A minibinder against a DUF3617 family protein

The target was a DUF3617 family protein from Parvularcula marina, possibly a single domain of it.

Target sequence: MSIFLGLLAGMTLLGQTDAGTLYARDFQGEFAPKGSCAMPTEHWVFTAREVTQGKIACQVASLSSQDGHVVVATRNCTKNGQPLPDRHYSLDLMSEDMVKVQVGETASLLQRCPTNR

Starting binder, 69 residues: SEREEKAAIDREIEALLREMLARNPAFYRLMLNYYRDNYGGGGASVEEYREALRELRRMYEYEKRRRAQ

The two are predicted to dock like this:
């Protein structure tokens, strides 16, 4: 079965945008409710390894995509150092600067905070 | 007058929200909550009403474009 070997480099460059690429492009960064970017306690922060939301911190365990949005599965979540159940974050673009984040049945609409100095 | 302009913008927002509800109820609920959370406290200025309408329209147009892709 050599067809895969002959196409490997081309197929990976021309293939579907995977969840990791979408997450890094559209969803990594700092977000907050409208008008709250100056308030660190209102920040939601998404990185390659960690999601923080106020006093909640979780480790990124896996990423998946479905219907154009990204689901971040996490583990080892804590709040103020106390264990919490595992959480998953469903991320969806509402505009270039606005992201819907859903955790369970609760959805939050957040704007991207400026990060440049 | 300012009161009359606010009422006109409010009617446009309500019409937009009704259109969202008919097309995509989950999206409607998110937009309604956003509108109420950021503009529903009373005392909003005309400029705040204009901003609300502009933001809701922008997100709605973005959502429609996503579905076309």
């Amino acid at each position: 079965m050599s067809i895969f070997l002959g196409l490997l480099a081309g197929m990976t460059l021309l293939g579907q945008t995977d969840a990791g690429t979408l997450y890094a492009r559209d969803f990594q960064g700092e977000f907050a409710p409208k008008g709250s970017c100056a308030m660190p306690t209102e920040h939601w922060v998404f990185t390659a390894r960690e999601v923080t939301q106020g006093k909640i911190a979780c480790q990124v365990a896996s990423l998946s995509s479905q219907d154009g949005h990204v689901v971040v599965a996490t583990r080892n979540c804590t709040k103020n150092g106390q264990p919490l159940p595992d959480r998953h974050y469903s991320l969806d673009l509402m505009s270039e600067d606005m992201v819907k984040v859903q955790v369970g049945e609760t959805a939050s609409l957040l704007q991207r905070c400026p990060t440049n100095r | 007058s300012e009161r009359e302009e606010k009422a006109a913008i409010d009617r446009e927002i309500e019409a937009l929200l009704r259109e969202m509800l008919a097309r995509n109820p989950a999206f409607y609920r998110l937009m309604l909550n956003y509108y109420r959370d950021n503009y529903g406290g009373g005392g909003a200025s005309v400029e705040e009403y204009r901003e609300a309408l502009r933001e809701l329209r922008r997100m709605y147009e973005y959502e429609k474009r996503r579905r076309a892709q």

The site lay mostly on strands, where the target's nonpolar Met94, Met98 and Leu109 sat among Asp92, Ser95 and Lys100, with Lys34 supplied by a loop. The binder addressed it through its second and third helices. Nothing was measured experimentally; all structures and binding effects were computational predictions. Each candidate carried edits to the binder and was compared with the parent sequence, the best design up to that point.

The predicted binding outcome for p.Phe27Tyr + p.Tyr34Arg + p.Met59Leu was a large loss. Phe27 in helix 2 had rested on the target's Met94, Tyr34 on its Lys34, Met98 and Leu109, and Met59 in helix 3 on both methionines and Leu109. The candidate could not be placed reliably. Arginine may have suited this largely nonpolar, lysine-flanked patch poorly.

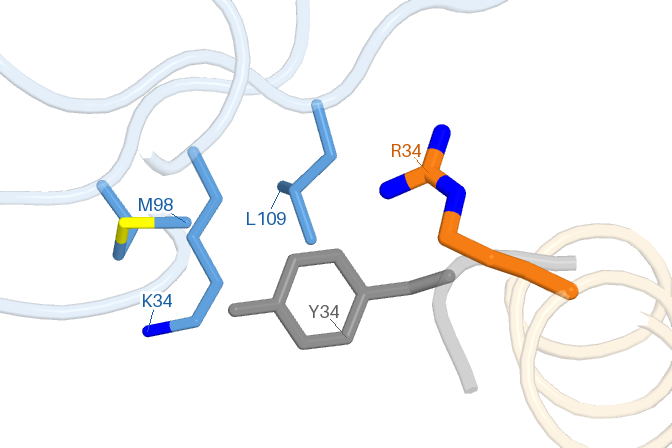
The p.Tyr34Arg edit overlaid on the parent pose near target Lys34, Met98 and Leu109, with the old side chain gray, the new one orange and target residues blue. The close-ups each come from a single predicted structure, whose polar contacts are dashed; the description keeps to bonds found in a majority of the models.

Introduced into this binder, p.Leu30Phe + p.Tyr34Asp + p.Arg66Asn was a predicted setback. Leu30 had touched the target's Met94, Lys100 and Leu109, while Arg66 in helix 3 had paired with its Asp92 and hydrogen-bonded to its backbone. The new pose was uncertain. Losing an aromatic ring and a salt bridge could both have contributed.

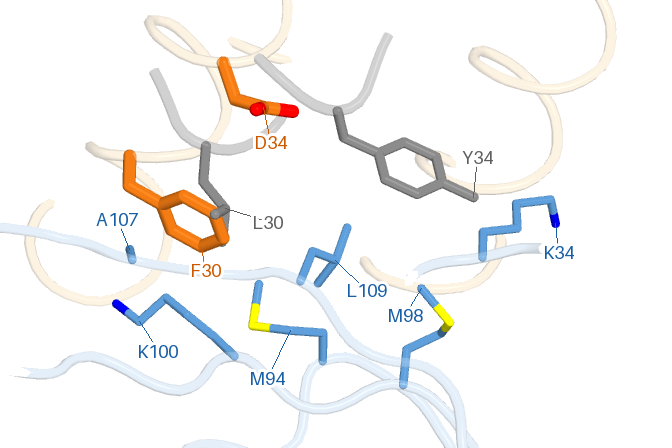
The p.Leu30Phe and p.Tyr34Asp edits with target Lys34, Met94, Lys100 and Leu109.

The binder with p.Tyr34Phe + p.Glu55Trp + p.Met59Leu was predicted to underperform the parent sequence badly. Glu55 in helix 3 had formed a salt bridge with the target's Lys34, which tryptophan cannot do, and branched leucine may have fitted less readily than flexible methionine. No dependable pose emerged to distinguish these explanations.

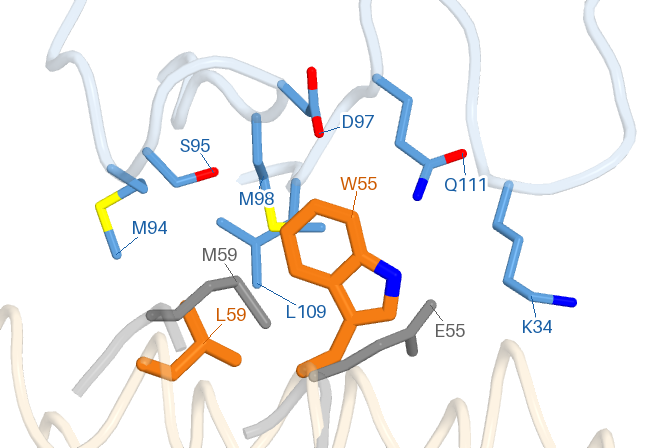
The p.Met59Leu and p.Glu55Trp edits with target Lys34, Met94, Met98 and Leu109.

For p.Leu30Gln + p.Met31Ile + p.Tyr62Leu, the computed outcome was a large loss. Met31 in helix 2 had only grazed the target's Leu109, whereas Tyr62 in helix 3 had covered its Leu93, Met94 and Ser95. Placement became doubtful, perhaps because position 30 turned polar or position 62 lost its ring.

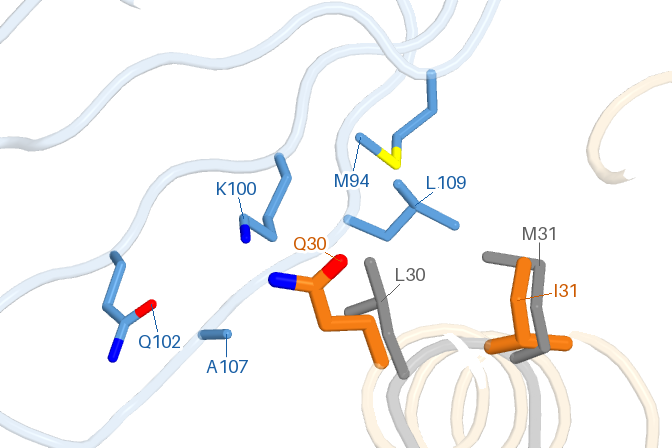
The p.Leu30Gln and p.Met31Ile edits overlaid on the parent pose near target Met94, Lys100 and Leu109.

Introduced alone, p.Glu14Leu was a setback for predicted binding and left the pose unresolved. Glu14, in helix 1, had made no lasting contact with the target, so the contacts did not explain the result.

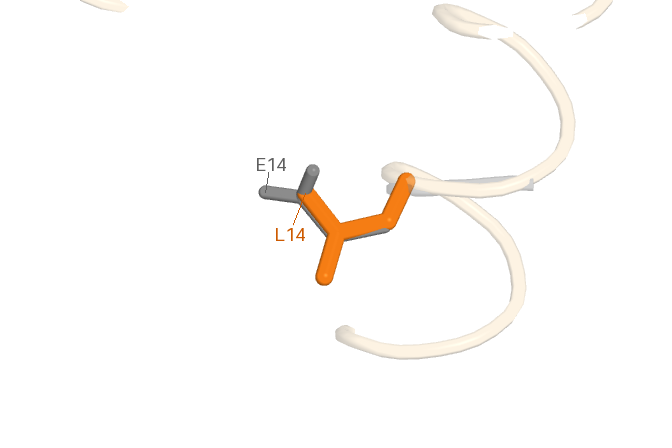
The p.Glu14Leu edit overlaid on the parent pose, with no target residue close enough to draw.

The binder with p.Phe27Met + p.Tyr34Trp + p.Tyr62His was predicted to outbind the parent sequence, and replaced it. Met27 and Trp34 kept their predecessors' partners. His62 stayed against the target's Met94 and added hydrogen bonds to its Asp92 and Leu93 backbone, suggesting that a compact polar ring suited this stretch of strand. The pose shifted: the binder's Leu30 left Met94 and reached Ala107, its Glu51 and Glu55 lost their salt bridges to Lys34, and Glu55 met Ser95 and Met98 instead. No single edit could be credited.

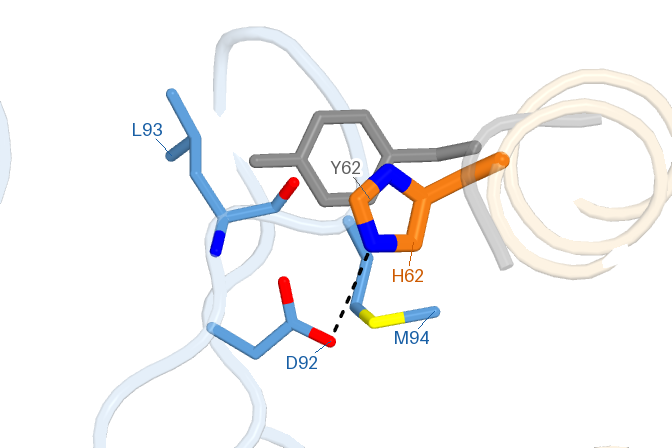
The p.Tyr62His edit with target Asp92, Leu93 and Met94, the old binder overlaid on the new pose.

Against this new parent, the predicted outcome for p.Glu55Leu + p.Met59Phe + p.Arg66Phe was a large loss, with no trustworthy pose. Nonpolar replacements could not reproduce the hydrogen bond from Glu55 to the target's Ser95, or the bonds from Arg66 to its Asp92 and His69. A rigid ring at position 59 may also have crowded the target's methionines.

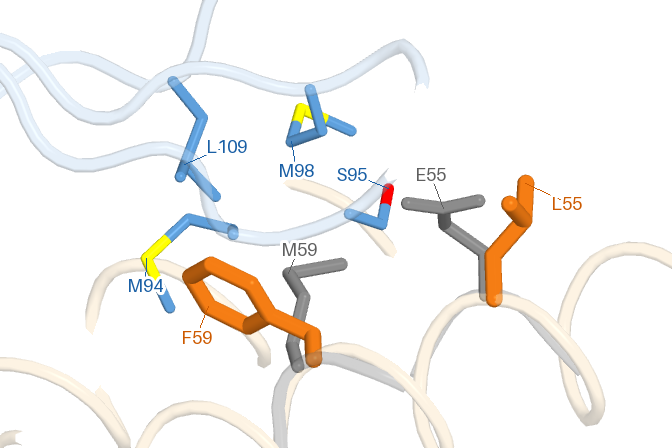
The p.Met59Phe and p.Glu55Leu edits overlaid on the parent pose near target Met94, Ser95, Met98 and Leu109.

On its own, p.Leu30Phe was a severe setback for modelled binding. Leucine had nestled against the target's Lys100, Ala107 and Leu109, and with phenylalanine the binder found no settled position. The larger ring was perhaps hard to accommodate among this parent's side chains.

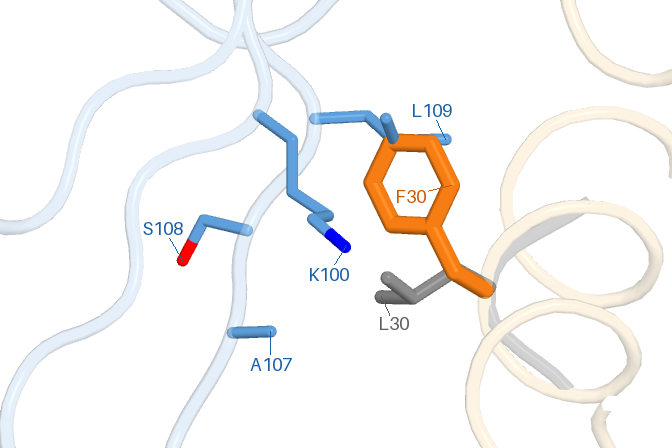
The p.Leu30Phe edit overlaid on the parent pose near target Lys100, Ala107, Ser108 and Leu109.

The binder with p.Tyr39Asp was predicted to fall far short of the parent sequence, and its pose was unreliable. Tyr39 in helix 2 had lain against the target's Lys34. Although aspartate offered the opposite charge to lysine, it presumably could not replace a broad ring lying along the lysine's hydrocarbon stem.

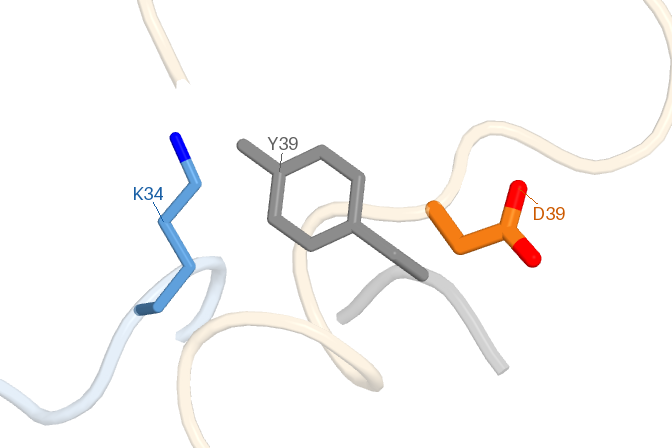
The p.Tyr39Asp edit beside target Lys34.

The computed outcome for p.Asn24Asp + p.Leu30Phe + p.His62Lys was a large loss, with the binding geometry undetermined. Asn24 lay in a loop without steady target contact. Lysine removed the ring that had bonded to the target's Asp92 and Leu93, but p.Leu30Phe had already been costly alone in this parent and might have sufficed.

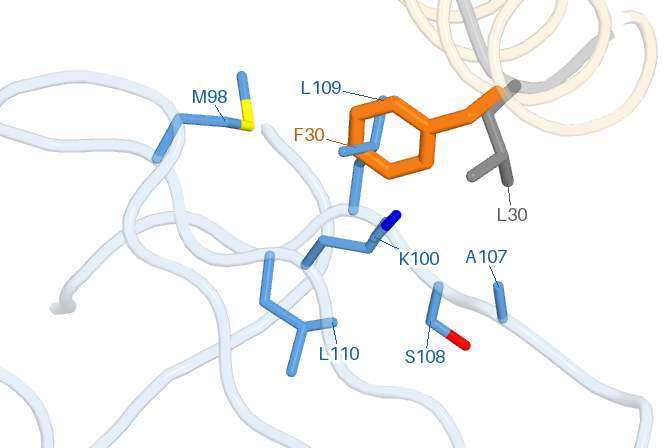
The p.Leu30Phe edit overlaid on the parent pose near target Lys100, Ala107 and Leu109.

Introduced together in helix 3, p.Arg58Ser + p.His62Lys + p.Glu63Leu were a predicted setback. Arg58 had leaned on the target's Ser95, whereas serine only brushed Met94 and Ser95. Leu63 kept the Met94 contact and removed a negative charge near the target's Asp92. Lys62 retained the backbone bond to Leu93 but lost histidine's bond to Asp92, a plausible cost despite lysine's complementary charge.

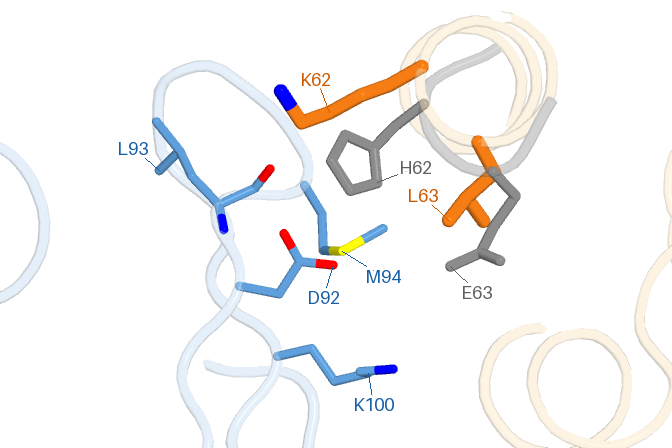
The p.His62Lys and p.Glu63Leu edits with target Asp92, Leu93 and Met94.

The binder with p.Met27His + p.Leu30Phe + p.His62Asn was expected to underperform the parent sequence by a wide margin, and could not be positioned with assurance. It repeated the edit at position 30, made the partner of the target's Met94 at position 27 polar, and shortened the side chain facing its Asp92. Any of these may have mattered.

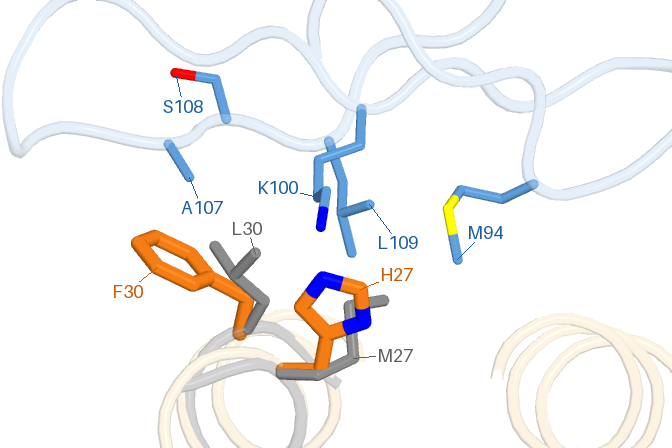
The p.Leu30Phe and p.Met27His edits overlaid on the parent pose near target Met94, Lys100 and Leu109.

The predicted outcome for p.Arg58Ala was a gain, and the edit was carried forward. Arginine's contact with the target's Ser95 gave way to a faint touch on Met94 and Ser95. The contacts offered little explanation, though alanine favors helices and may have relieved crowding. Serine had made the same light contacts, which suggested that the earlier loss owed more to its companion edits.

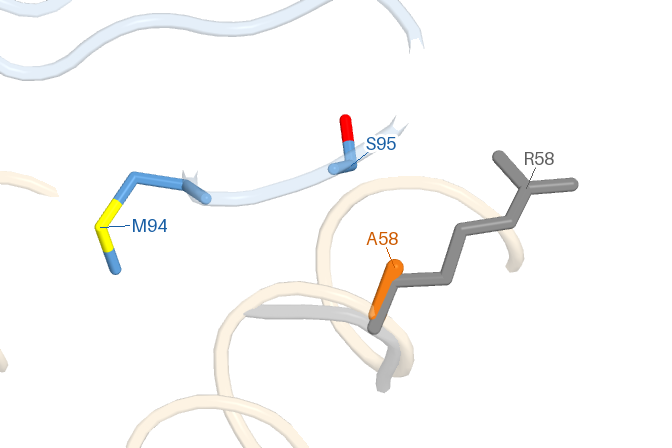
The p.Arg58Ala edit beside target Met94 and Ser95.

Introduced into helix 2, p.Pro25Glu + p.Leu30Phe + p.Met31Leu was a predicted improvement and gave the next parent sequence. Position 25 remained clear of the target. Phe30 kept leucine's three partners and added Ser108, while Leu31 met Met94 where methionine had skimmed Leu109. In the shifted pose, the binder's Glu55 again paired with Lys34, and its His62 gained Ser95 and a bond to the Met94 backbone. Its Trp34 lost Lys34 and Met98, and its Asn38 lost Lys34. Phenylalanine had been unfavorable alone, so its fit probably depended on the accompanying edits, the inherited Ala58, or both.

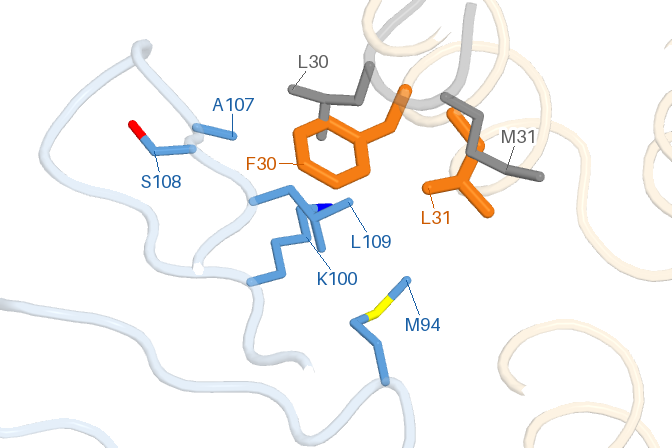
The p.Leu30Phe and p.Met31Leu edits with target Met94, Lys100, Ala107, Ser108 and Leu109.

The binder with p.Leu16Val + p.Arg36Leu + p.Glu55Asn was predicted to underperform the parent sequence. Positions 16 and 36 had no steady target contact before or after. Neutral Asn55 met the target's Met98 instead of pairing with its Lys34. The binder's Glu51 also lost Lys34, and its Phe30 lost Ser108. New contacts to Lys34 from the binder's Asn38 and Glu48, the latter a salt bridge, apparently did not compensate.

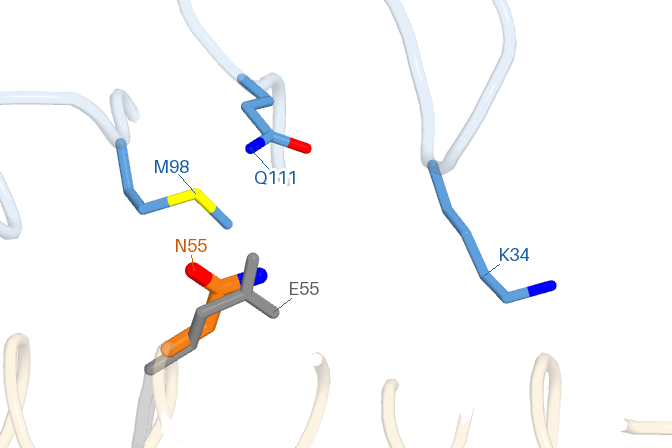
The p.Glu55Asn edit with target Lys34, Met98 and Gln111.

For p.Leu31Arg + p.Glu55Arg + p.Arg66Ala, the modelled outcome was a large loss, without a credible pose. The edits put a charge where leucine had met the target's Met94, turned a partner of its Lys34 positive, and removed the salt bridge to its Asp92, each a plausible penalty.

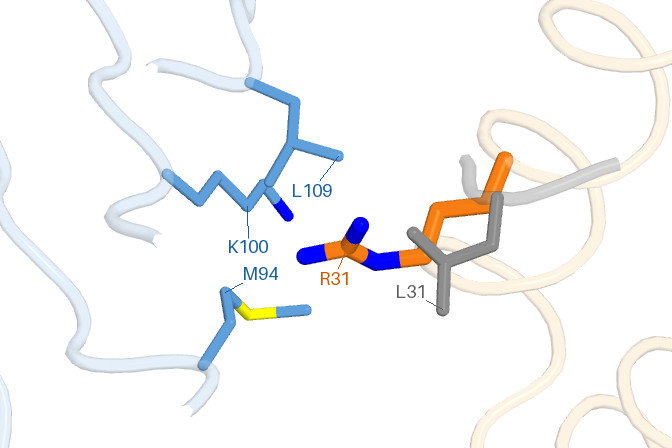
The p.Leu31Arg edit overlaid on the parent pose near target Met94, Lys100 and Leu109.

Introduced together, p.Phe30Tyr + p.Glu51Gln + p.Arg66Leu were a major predicted setback that left the placement in doubt. Tyrosine added a hydroxyl to the ring facing the target's Lys100 and Ala107 to Leu109. The other edits neutralized the salt-bridge partners of its Lys34 and Asp92, which may have weakened both anchors at once.

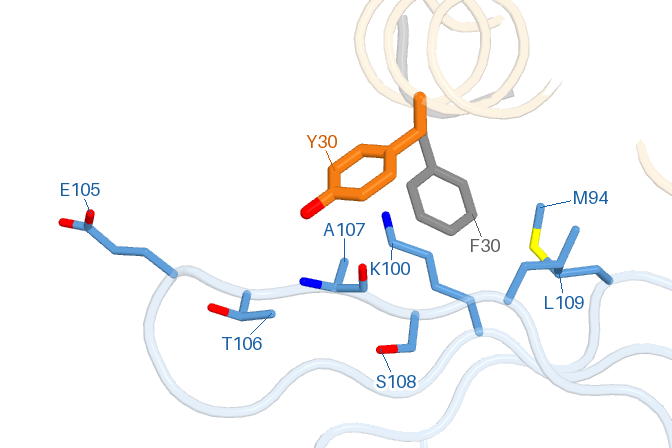
The p.Phe30Tyr edit overlaid on the parent pose near target Lys100, Ala107, Ser108 and Leu109.

The best design overall carried p.Pro25Glu + p.Phe27Met + p.Leu30Phe + p.Met31Leu + p.Tyr34Trp + p.Arg58Ala + p.Tyr62His. It was predicted to bind far better than the starting binder, through a confidently modelled interface.

Final binder: SEREEKAAIDREIEALLREMLARNEAMYRFLLNWYRDNYGGGGASVEEYREALRELRAMYEHEKRRRAQ

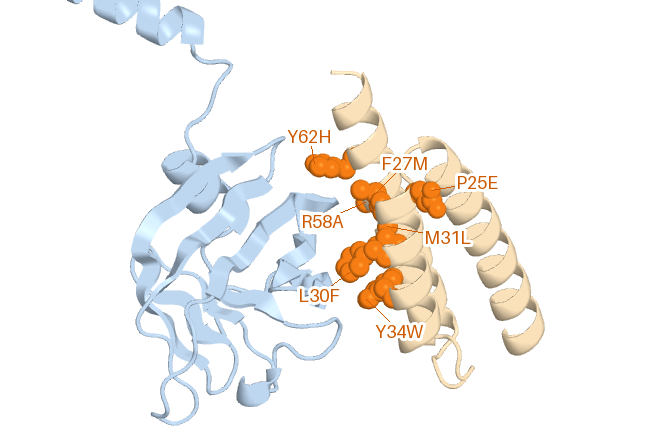
The whole final complex, with the target pale blue, the binder pale orange and side chains differing from the start as orange spheres.

The predictions favored a nonpolar center held between polar anchors. The binder's Met27, Leu31 and Met59 covered the target's Met94, with Met59 also reaching Met98 and Leu109, and the binder's Trp34 lay on Leu109. Position 30 suited a hydrophobic side chain, with phenylalanine favored only alongside other changes. The target's strand from Leu93 to Ser95 suited a hydrogen-bonding histidine at binder position 62 and a small alanine at 58. Its Asp92 paired with the binder's Arg66, and its Lys34 with the binder's Glu51 and Glu55 and the ring of Tyr39. The predictions argued against replacing that ring with aspartate and, less firmly because those edits came in groups, against charging the nonpolar center, replacing Met59 or His62, or removing the charged anchors.